Biochemist: The target is the heat shock protein HspQ from Gammaproteobacteria: MTDTIKARFGIGEIVQHNLFGYRGVIVDADAGFQGDEGWYNKNAPGNPSKSQPWYHLLVHGSVHHAYAAEINLVKDDTSDPVEHPELDYFFDTFIDGMYHRRRYSN

The starting minibinder is: MELIKLKDGLLLRYNGLNYLIYRLPDGRLRAVPATVEGDEVIDDDDIEVAVDEAFFETIQKVANMYGRIIVLYVNGEIYFIRPQQ

Folding the sequences together gives this model.
Amino acid sequence: MTDTIKARFGIGEIVQHNLFGYRGVIVDADAGFQGDEGWYNKNAPGNPSKSQPWYHLLVHGSVHHAYAAEINLVKDDTSDPVEHPELDYFFDTFIDGMYHRRRYSN
Amino acid sequence: MELIKLKDGLLLRYNGLNYLIYRLPDGRLRAVPATVEGDEVIDDDDIEVAVDEAFFETIQKVANMYGRIIVLYVNGEIYFIRPQQ
């Protein structure tokens, strides 16, 4: 028996925030909320559960990252690319609405 | 399972496939499918893998061994495997 949690979205998927309406591309995820209580109370609308996946996003049309709960995200169905200055640091290609990475490790 | 130490991580061999496992700055372990090309191990998110209970039990053993969460990226999905006590 394992202690396994499955995230709804993967790295390189483009999503939309269902409350704020912004689009972004996922660059990482946490099994649960990893911020501090002050940030949560100020920045997490609707008090989404801390016990769900939380995602790190590159926000389209911005220099900013976002940190959002799974319940607040939906798949972006436009297939349009994301514009962000850090995009090429995380991804190499954009194919069929999804960003991909191939990285050498040695 | 076969778990091989690399310079900057671990190579897990399971069911004919390779998985690169390495430590993130926050202390978690990242696990991804990988291709071995000569002496290089290359993470590759295009590799389709069969995920079953035995595979997750194998990853669970690695998480327990190091006392760290494993963030597993397979088949376009993200899984979190938490160490057991």

Structural biologist: All the structures and binding outcomes here are a computer model's predictions, not measurements.

Biochemist: In the first trial, does the binder still hold onto the target as well with Ile81His?

Structural biologist: No, it is predicted to hold on less well. Ile81, on the binder's strand 7, rests against target Thr4. Histidine keeps that contact and adds a hydrogen bond to it, so the decline suggests that a nonpolar side chain is worth more here than the extra bond.

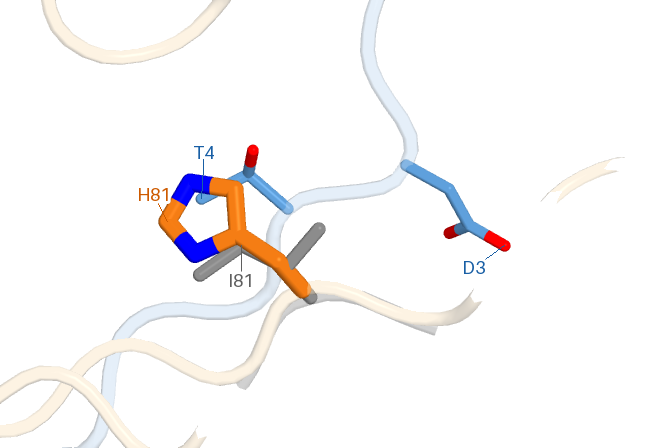
Ile81His beside target Asp3 and Thr4, with the old side chain gray, the new one orange and target residues blue. The close-ups each come from a single predicted structure, whose polar contacts are dashed; some don't hold up in repeat predictions, and the text doesn't count them.

Biochemist: Would Glu37Lys bind any differently from the parent sequence?

Structural biologist: Essentially no differently, by prediction, so it is not kept. Glu37, on strand 4, only grazes target Arg102, and lysine finds no lasting partner. Binder Phe80 loses its contact with target Ala7 at no evident cost.

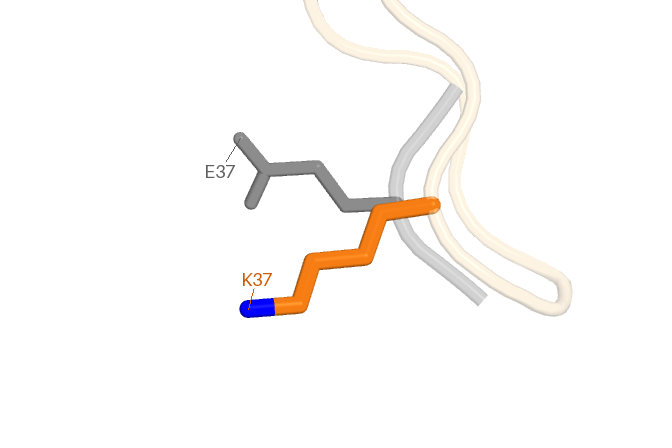
Glu37Lys, with the old binder laid onto the new pose and no target residue close enough to draw.

Biochemist: Does the Ile78Trp variant bind less well than the parent sequence?

Structural biologist: Yes, far less well in the model. Ile78, on strand 7, makes a backbone hydrogen bond with target Ala7 and nestles against target Ala7, Gly10 and Ile11. With tryptophan the binder cannot be placed reliably, probably because the double ring is too large for that space.

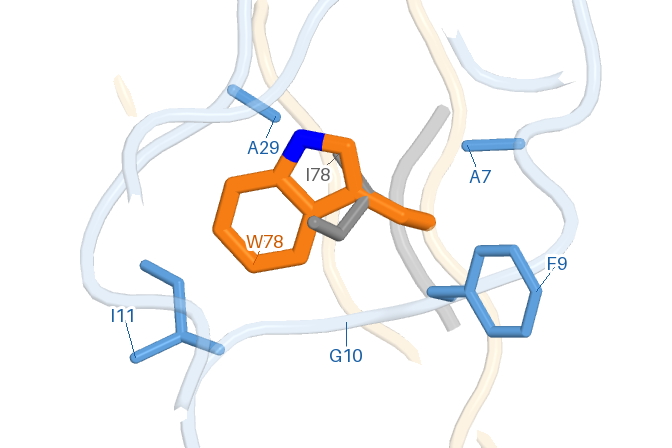
Ile78Trp among target Ala7, Phe9, Gly10, Ile11 and Ala29.

Biochemist: How does binding shift, if at all, with Phe80Met?

Structural biologist: Predicted binding shifts downward. Phe80, also on strand 7, pairs its backbone with target Ile5 and lies against target Ile5, Ala7, Ala29, Asp30, Ala31 and Pro53. The variant's pose is uncertain, but flexible methionine may cover this broad patch less well than a flat ring.

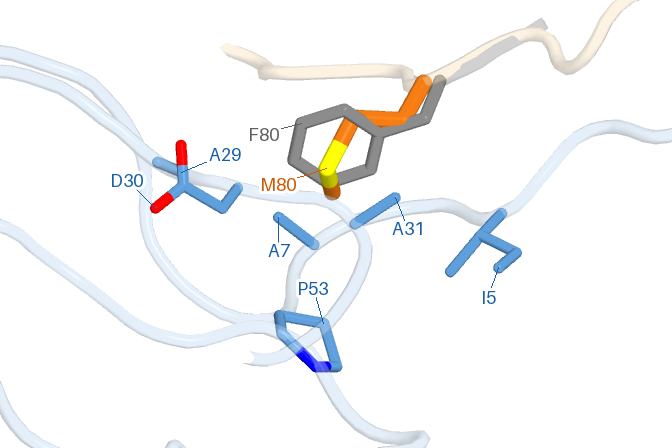
Phe80Met with target Ile5, Ala7, Ala29, Asp30, Ala31 and Pro53.

Biochemist: Is binding lost with Leu20Ile + Asp43Thr + Glu57Asn + Phe80Tyr?

Structural biologist: Yes, computed binding declines sharply. In the parent sequence, Leu20 on strand 3 touches target Ser105, Asp43 on strand 5 bonds to the backbone of target Arg103, and Glu57 on helix 1 meets target Thr2. Tyrosine adds a hydroxyl at Phe80's largely nonpolar site, but with no dependable pose and four simultaneous replacements, none can be singled out.

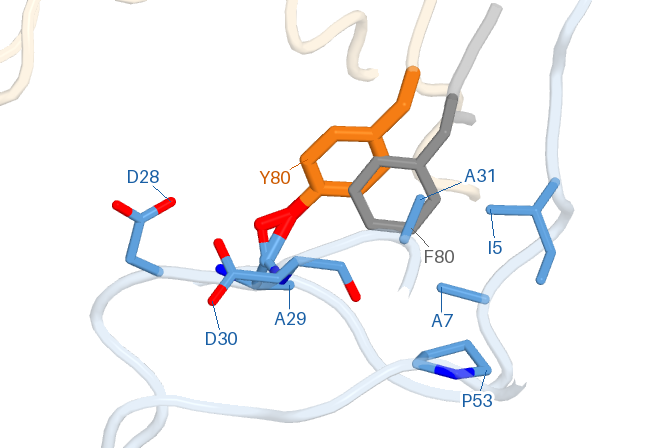
Phe80Tyr with target Ile5, Ala7, Asp28, Ala29, Asp30, Ala31 and Pro53.

Biochemist: Does Tyr73Glu make the association less stable?

Structural biologist: No, the modelled association becomes far more stable, and this variant becomes the parent sequence. Tyr73, on strand 6, leans on target Ile11 and hydrogen-bonds to target Asp28. Glutamate trades both for a salt bridge with target Arg101, and that charge pairing plausibly drives the gain. Meanwhile binder Leu20 picks up target Asn106, and binder Phe80 lets go of target Ala7.

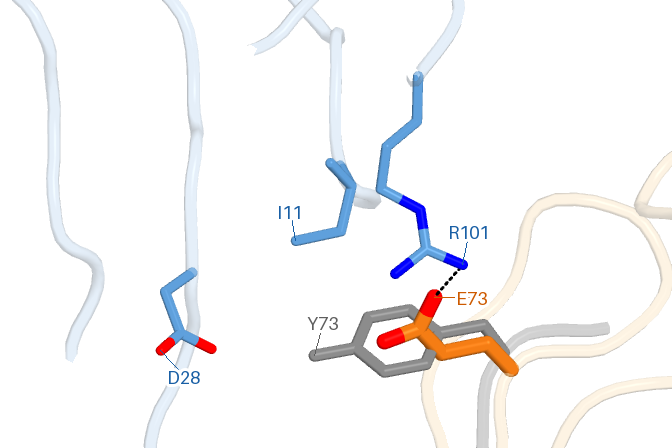
Tyr73Glu with target Ile11, Asp28 and Arg101.

Biochemist: Does the Asp43Lys variant hold on as well as this new parent sequence?

Structural biologist: No, it is expected to hold on less well. Asp43 now hydrogen-bonds to the backbone of target Tyr104, whereas lysine merely brushes that residue and target Arg101 and Arg102. Binder Glu73 loses its bridge to target Arg101, although binder Arg30 gains one to target Asp28. A positive charge probably sits poorly beside the target's arginines.

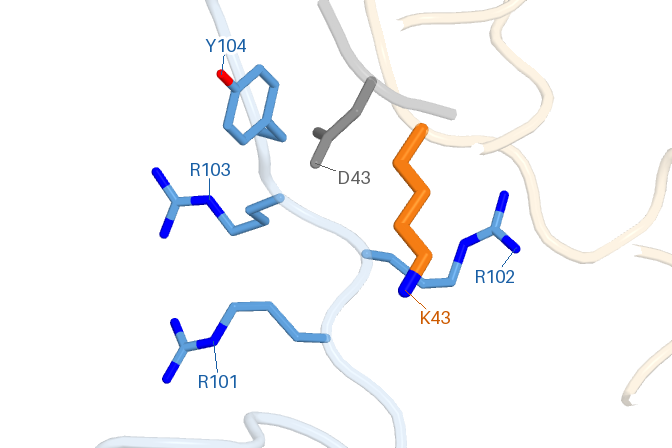
Asp43Lys with target Arg101, Arg102, Arg103 and Tyr104.

Biochemist: Would Gln60Tyr leave the binder binding any differently?

Structural biologist: Yes, far more weakly, according to the prediction. Gln60, on helix 1, lies against target Thr2 and hydrogen-bonds to the backbone of target Asp3. Tyrosine still meets Thr2 but bonds to the backbone of target Met1 instead. Binder Gln84 loses its own bond there, and binder Arg82 leaves target Ile5, so the ring seems to unsettle its neighbors.

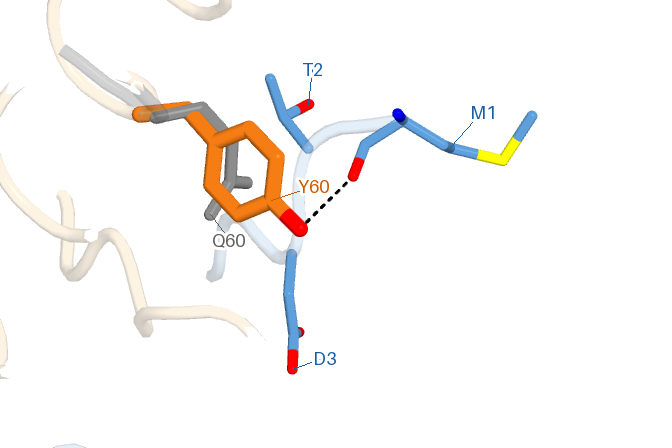
Gln60Tyr with target Met1, Thr2 and Asp3.

Biochemist: Does the Ile78Glu variant bind less well?

Structural biologist: Yes, predicted binding is much weaker, and no trustworthy pose emerges. Where isoleucine covers target Ala7, Gly10 and Ile11, glutamate would presumably bury a charge with nothing to compensate for the water it sheds.

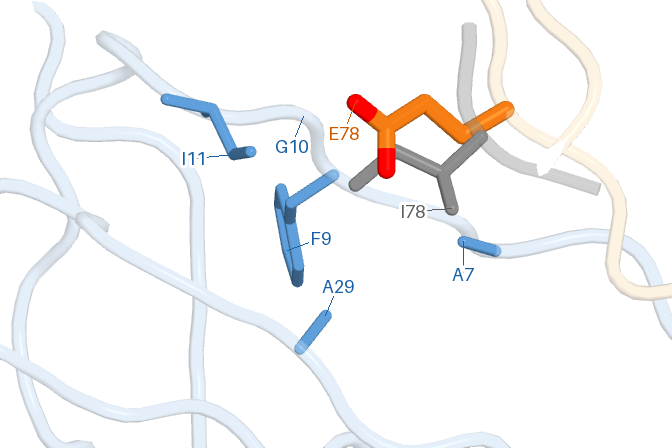
Ile78Glu among target Ala7, Phe9, Gly10, Ile11 and Ala29.

Biochemist: Which way, if either, does binding move with Ile78Tyr?

Structural biologist: Steeply downward in the model, again without a reliable pose. Tyrosine is uncharged, so together with tryptophan it suggests that isoleucine's site by target Gly10 and Ile11 restricts size and shape too.

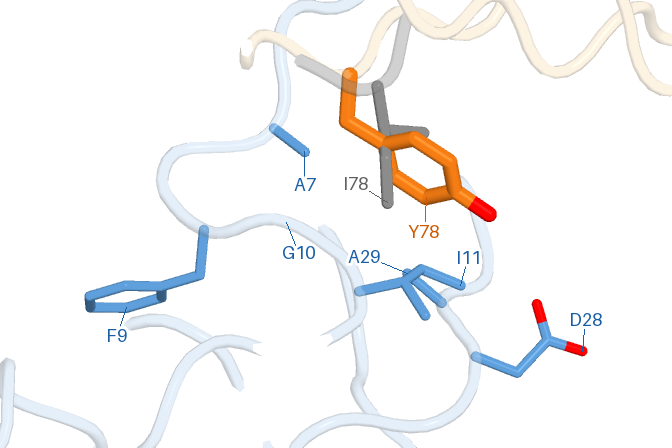
Ile78Tyr among target Ala7, Phe9, Gly10, Ile11, Asp28 and Ala29.

Biochemist: Is binding lost with Tyr22Glu + Glu40Asn + Ile81Tyr + Arg82Lys?

Structural biologist: Yes, a large decline is predicted. In the parent sequence, Tyr22 on strand 3 has no consistent partner, Glu40 on strand 5 skims target Ser105, and Ile81 meets target Thr4. Arg82, in the loop after strand 7, touches target Ile5 and holds target Asp3 through a backbone hydrogen bond and a salt bridge. The variant cannot be placed with confidence, and this trial does not separate the replacements' effects.

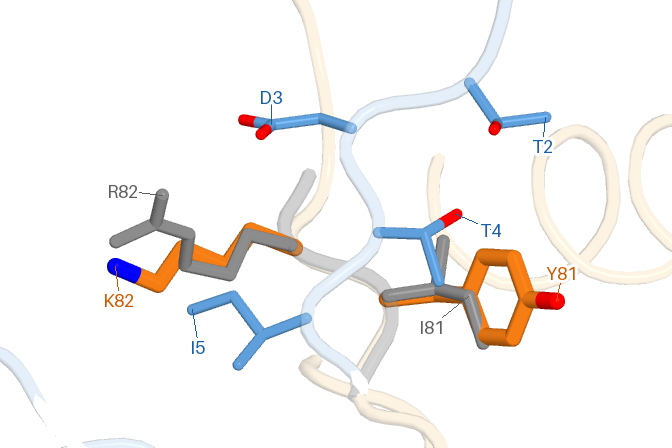
Ile81Tyr + Arg82Lys with target Thr2, Asp3, Thr4 and Ile5.

Biochemist: Does Glu40Leu destabilize the association?

Structural biologist: No, the computed association becomes more stable, and Leu40 joins the parent sequence. Like glutamate, leucine makes only glancing contact, now with target Asn106 as well as Ser105. The backbones of binder Asp39 and Val41 gain hydrogen bonds to that asparagine, binder Leu20 moves from it to the serine, and binder Glu77 stops packing against target Lys6. The benefit may therefore be indirect.

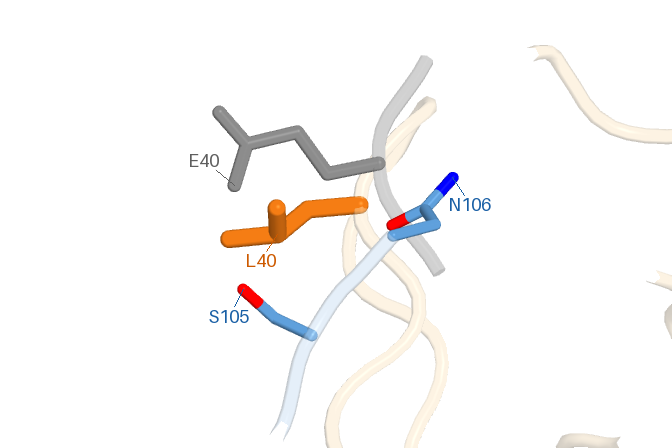
Glu40Leu with target Ser105 and Asn106.

Biochemist: With Leu40Lys, does the binder still hold on as well?

Structural biologist: Yes, about as well in the prediction, so the parent sequence stays. Lysine only grazes target Asn106, while binder Asp39 loses its bond to that residue and binder Leu20 leaves target Ser105. Since leucine and lysine fare alike, the earlier gain may come from removing glutamate's negative charge.

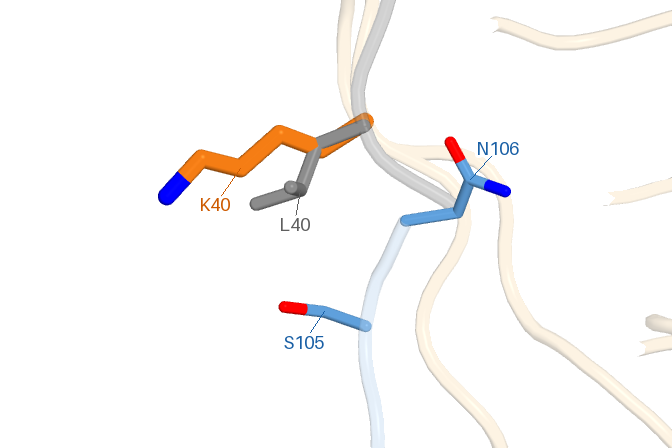
Leu40Lys with target Ser105 and Asn106.

Biochemist: Would Leu40Lys + Phe56Leu + Ile78Leu + Ile81Val bind any differently?

Structural biologist: Yes, it is predicted to bind more strongly, and all four replacements carry forward. Lys40 remains peripheral, and Leu56 on helix 1 keeps phenylalanine's contact with target Thr4. Val81 settles against that threonine, which Ile81 only skims in the parent sequence. Leu78 retains the backbone bond to target Ala7 and the packing against target Gly10 and Ile11, though not against Ala7. Target Asn106 gains a hydrogen bond from binder Asp8 while losing bonds from binder Asp39 and Val41. No single replacement can take the credit, and Leu40Lys alone is neutral.

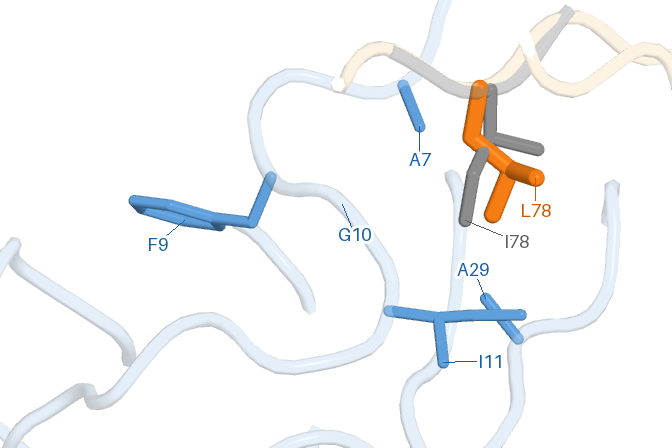
Ile78Leu among target Ala7, Phe9, Gly10, Ile11 and Ala29.

Biochemist: Does the Phe80Val variant bind less well than that parent sequence?

Structural biologist: Yes, modelled binding is far weaker. Valine preserves the backbone bond to target Ile5, but of the ring's packing partners, target Ile5, Ala29, Asp30 and Ala31, it reaches only Ala31. Binder Arg28 also loses its salt bridge to target Asp30, and bonds to target Asn106 disappear. Backbone pairing apparently cannot make up for leaving this patch uncovered.

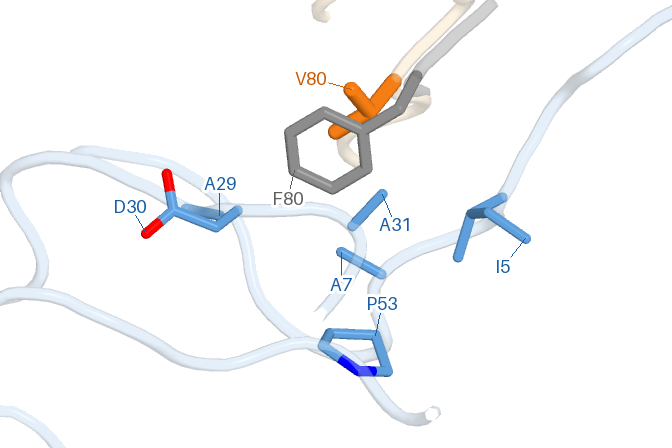
Phe80Val with target Ile5, Ala7, Ala29, Asp30, Ala31 and Pro53.

Biochemist: How does binding shift, if at all, with Asp43Tyr?

Structural biologist: It is predicted to shift downward. In this parent sequence, Asp43 forms a salt bridge with target Arg101, lies against target Arg103 and Tyr104, and bonds to the latter's backbone. Tyrosine keeps only the Arg103 contact. Taken with the lysine trial, this suggests a preference for a small, negative hydrogen-bond acceptor.

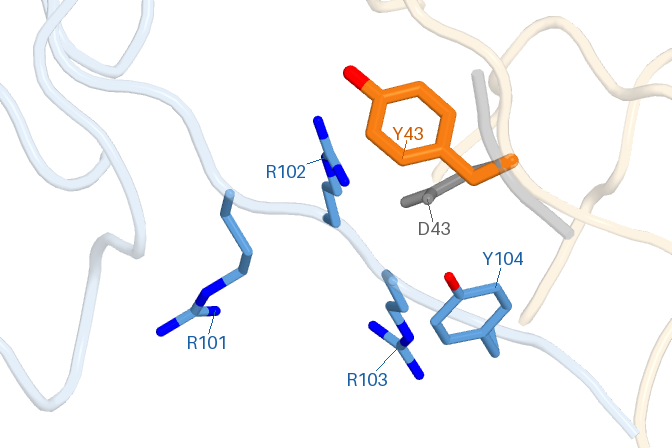
Asp43Tyr with target Arg101, Arg102, Arg103 and Tyr104.

Biochemist: Is binding lost with Gln60Leu?

Structural biologist: Yes, computed binding falls a long way. Leucine still touches target Thr2, but its side chain cannot hydrogen-bond to the backbone of target Asp3, and binder Arg82 again leaves target Ile5. Tyrosine shares both losses, which points to glutamine's amide helping to position the target's N-terminal segment.

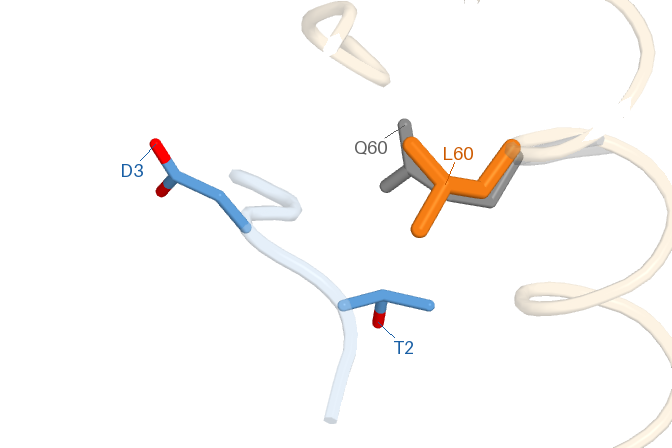
Gln60Leu with target Thr2 and Asp3.

Biochemist: Does Asp39Asn make the association less stable?

Structural biologist: No, predicted stability is about the same, and the replacement is not kept. Either residue in this binder loop only brushes target Asn106. Binder Asp43 loses a hydrogen bond to the backbone of target Tyr104, with little apparent effect.

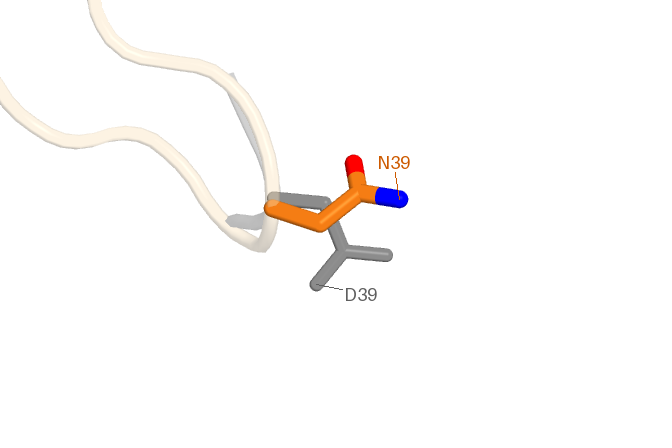
Asp39Asn, with no target residue close enough to draw.

Biochemist: Does the Leu78Val variant still hold onto the target as well as before?

Structural biologist: No, it holds on less well in the model. Valine keeps leucine's contacts with target Ala7, Gly10 and Ile11 and even adds packing against Ala7, so the local contacts do not explain the decline. The shorter side chain may fill the site less fully. Elsewhere, binder Asp8 loses its bond to target Asn106, and binder Arg30 no longer rests on target Arg101.

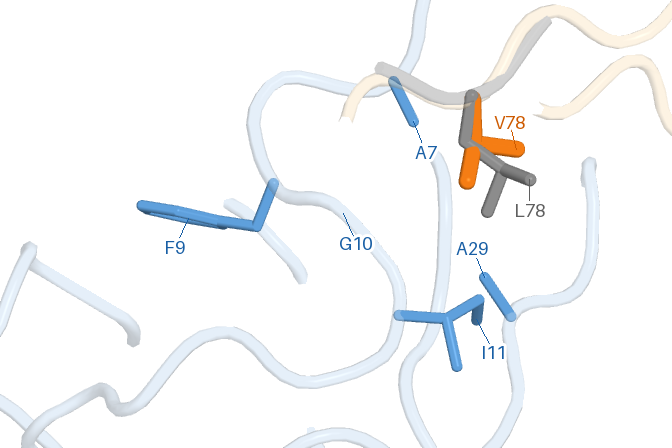
Leu78Val among target Ala7, Phe9, Gly10, Ile11 and Ala29.

Biochemist: Which design ranks best overall?

Structural biologist: The one carrying Glu40Lys + Phe56Leu + Tyr73Glu + Ile78Leu + Ile81Val relative to the start. It is predicted to bind far better than the starting design, with a confidently modelled interface. Its sequence is: MELIKLKDGLLLRYNGLNYLIYRLPDGRLRAVPATVEGDKVIDDDDIEVAVDEAFLETIQKVANMYGRIIVLEVNGELYFVRPQQ

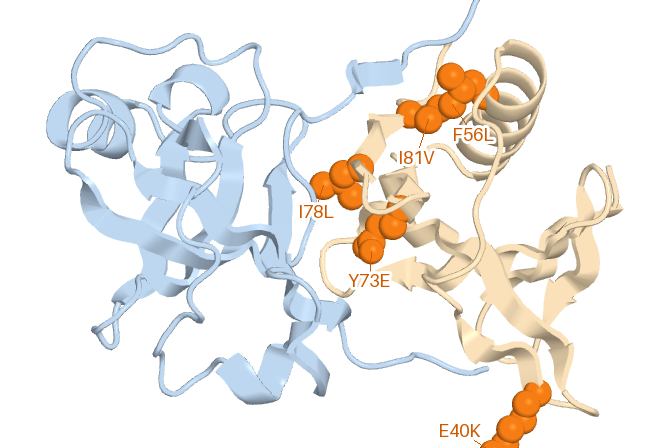
The whole final complex, with the target pale blue, the binder pale orange and side chains that differ from the start as orange spheres.

Biochemist: What does this target want from a binder?

Structural biologist: The predictions favor a binder strand that pairs with the target's backbone, through binder residues 78, 80 and 82 opposite target Ala7, Ile5 and Asp3. Position 78 does best with leucine or isoleucine against target Gly10 and Ile11, and position 80 with phenylalanine across target Ile5 and Ala29 to Ala31. Nonpolar residues at binder positions 56 and 81 meet target Thr4.

Around that core, they favor binder Gln60 bonding to the backbone of target Asp3, and acidic binder Asp43 and Glu73 facing target Arg101. Binder Arg28 pairs with target Asp28 and Asp30, and binder Arg82 with target Asp3, though neither arginine is tested alone. Binder positions 37 and 39 tolerate the replacements tried, while 40 does better with leucine or lysine than with glutamate.

In the binder, the predictions argue against aromatic, acidic or shorter side chains at 78, methionine or valine at 80, histidine at 81, lysine or tyrosine at 43, and giving up glutamine's hydrogen bond at 60.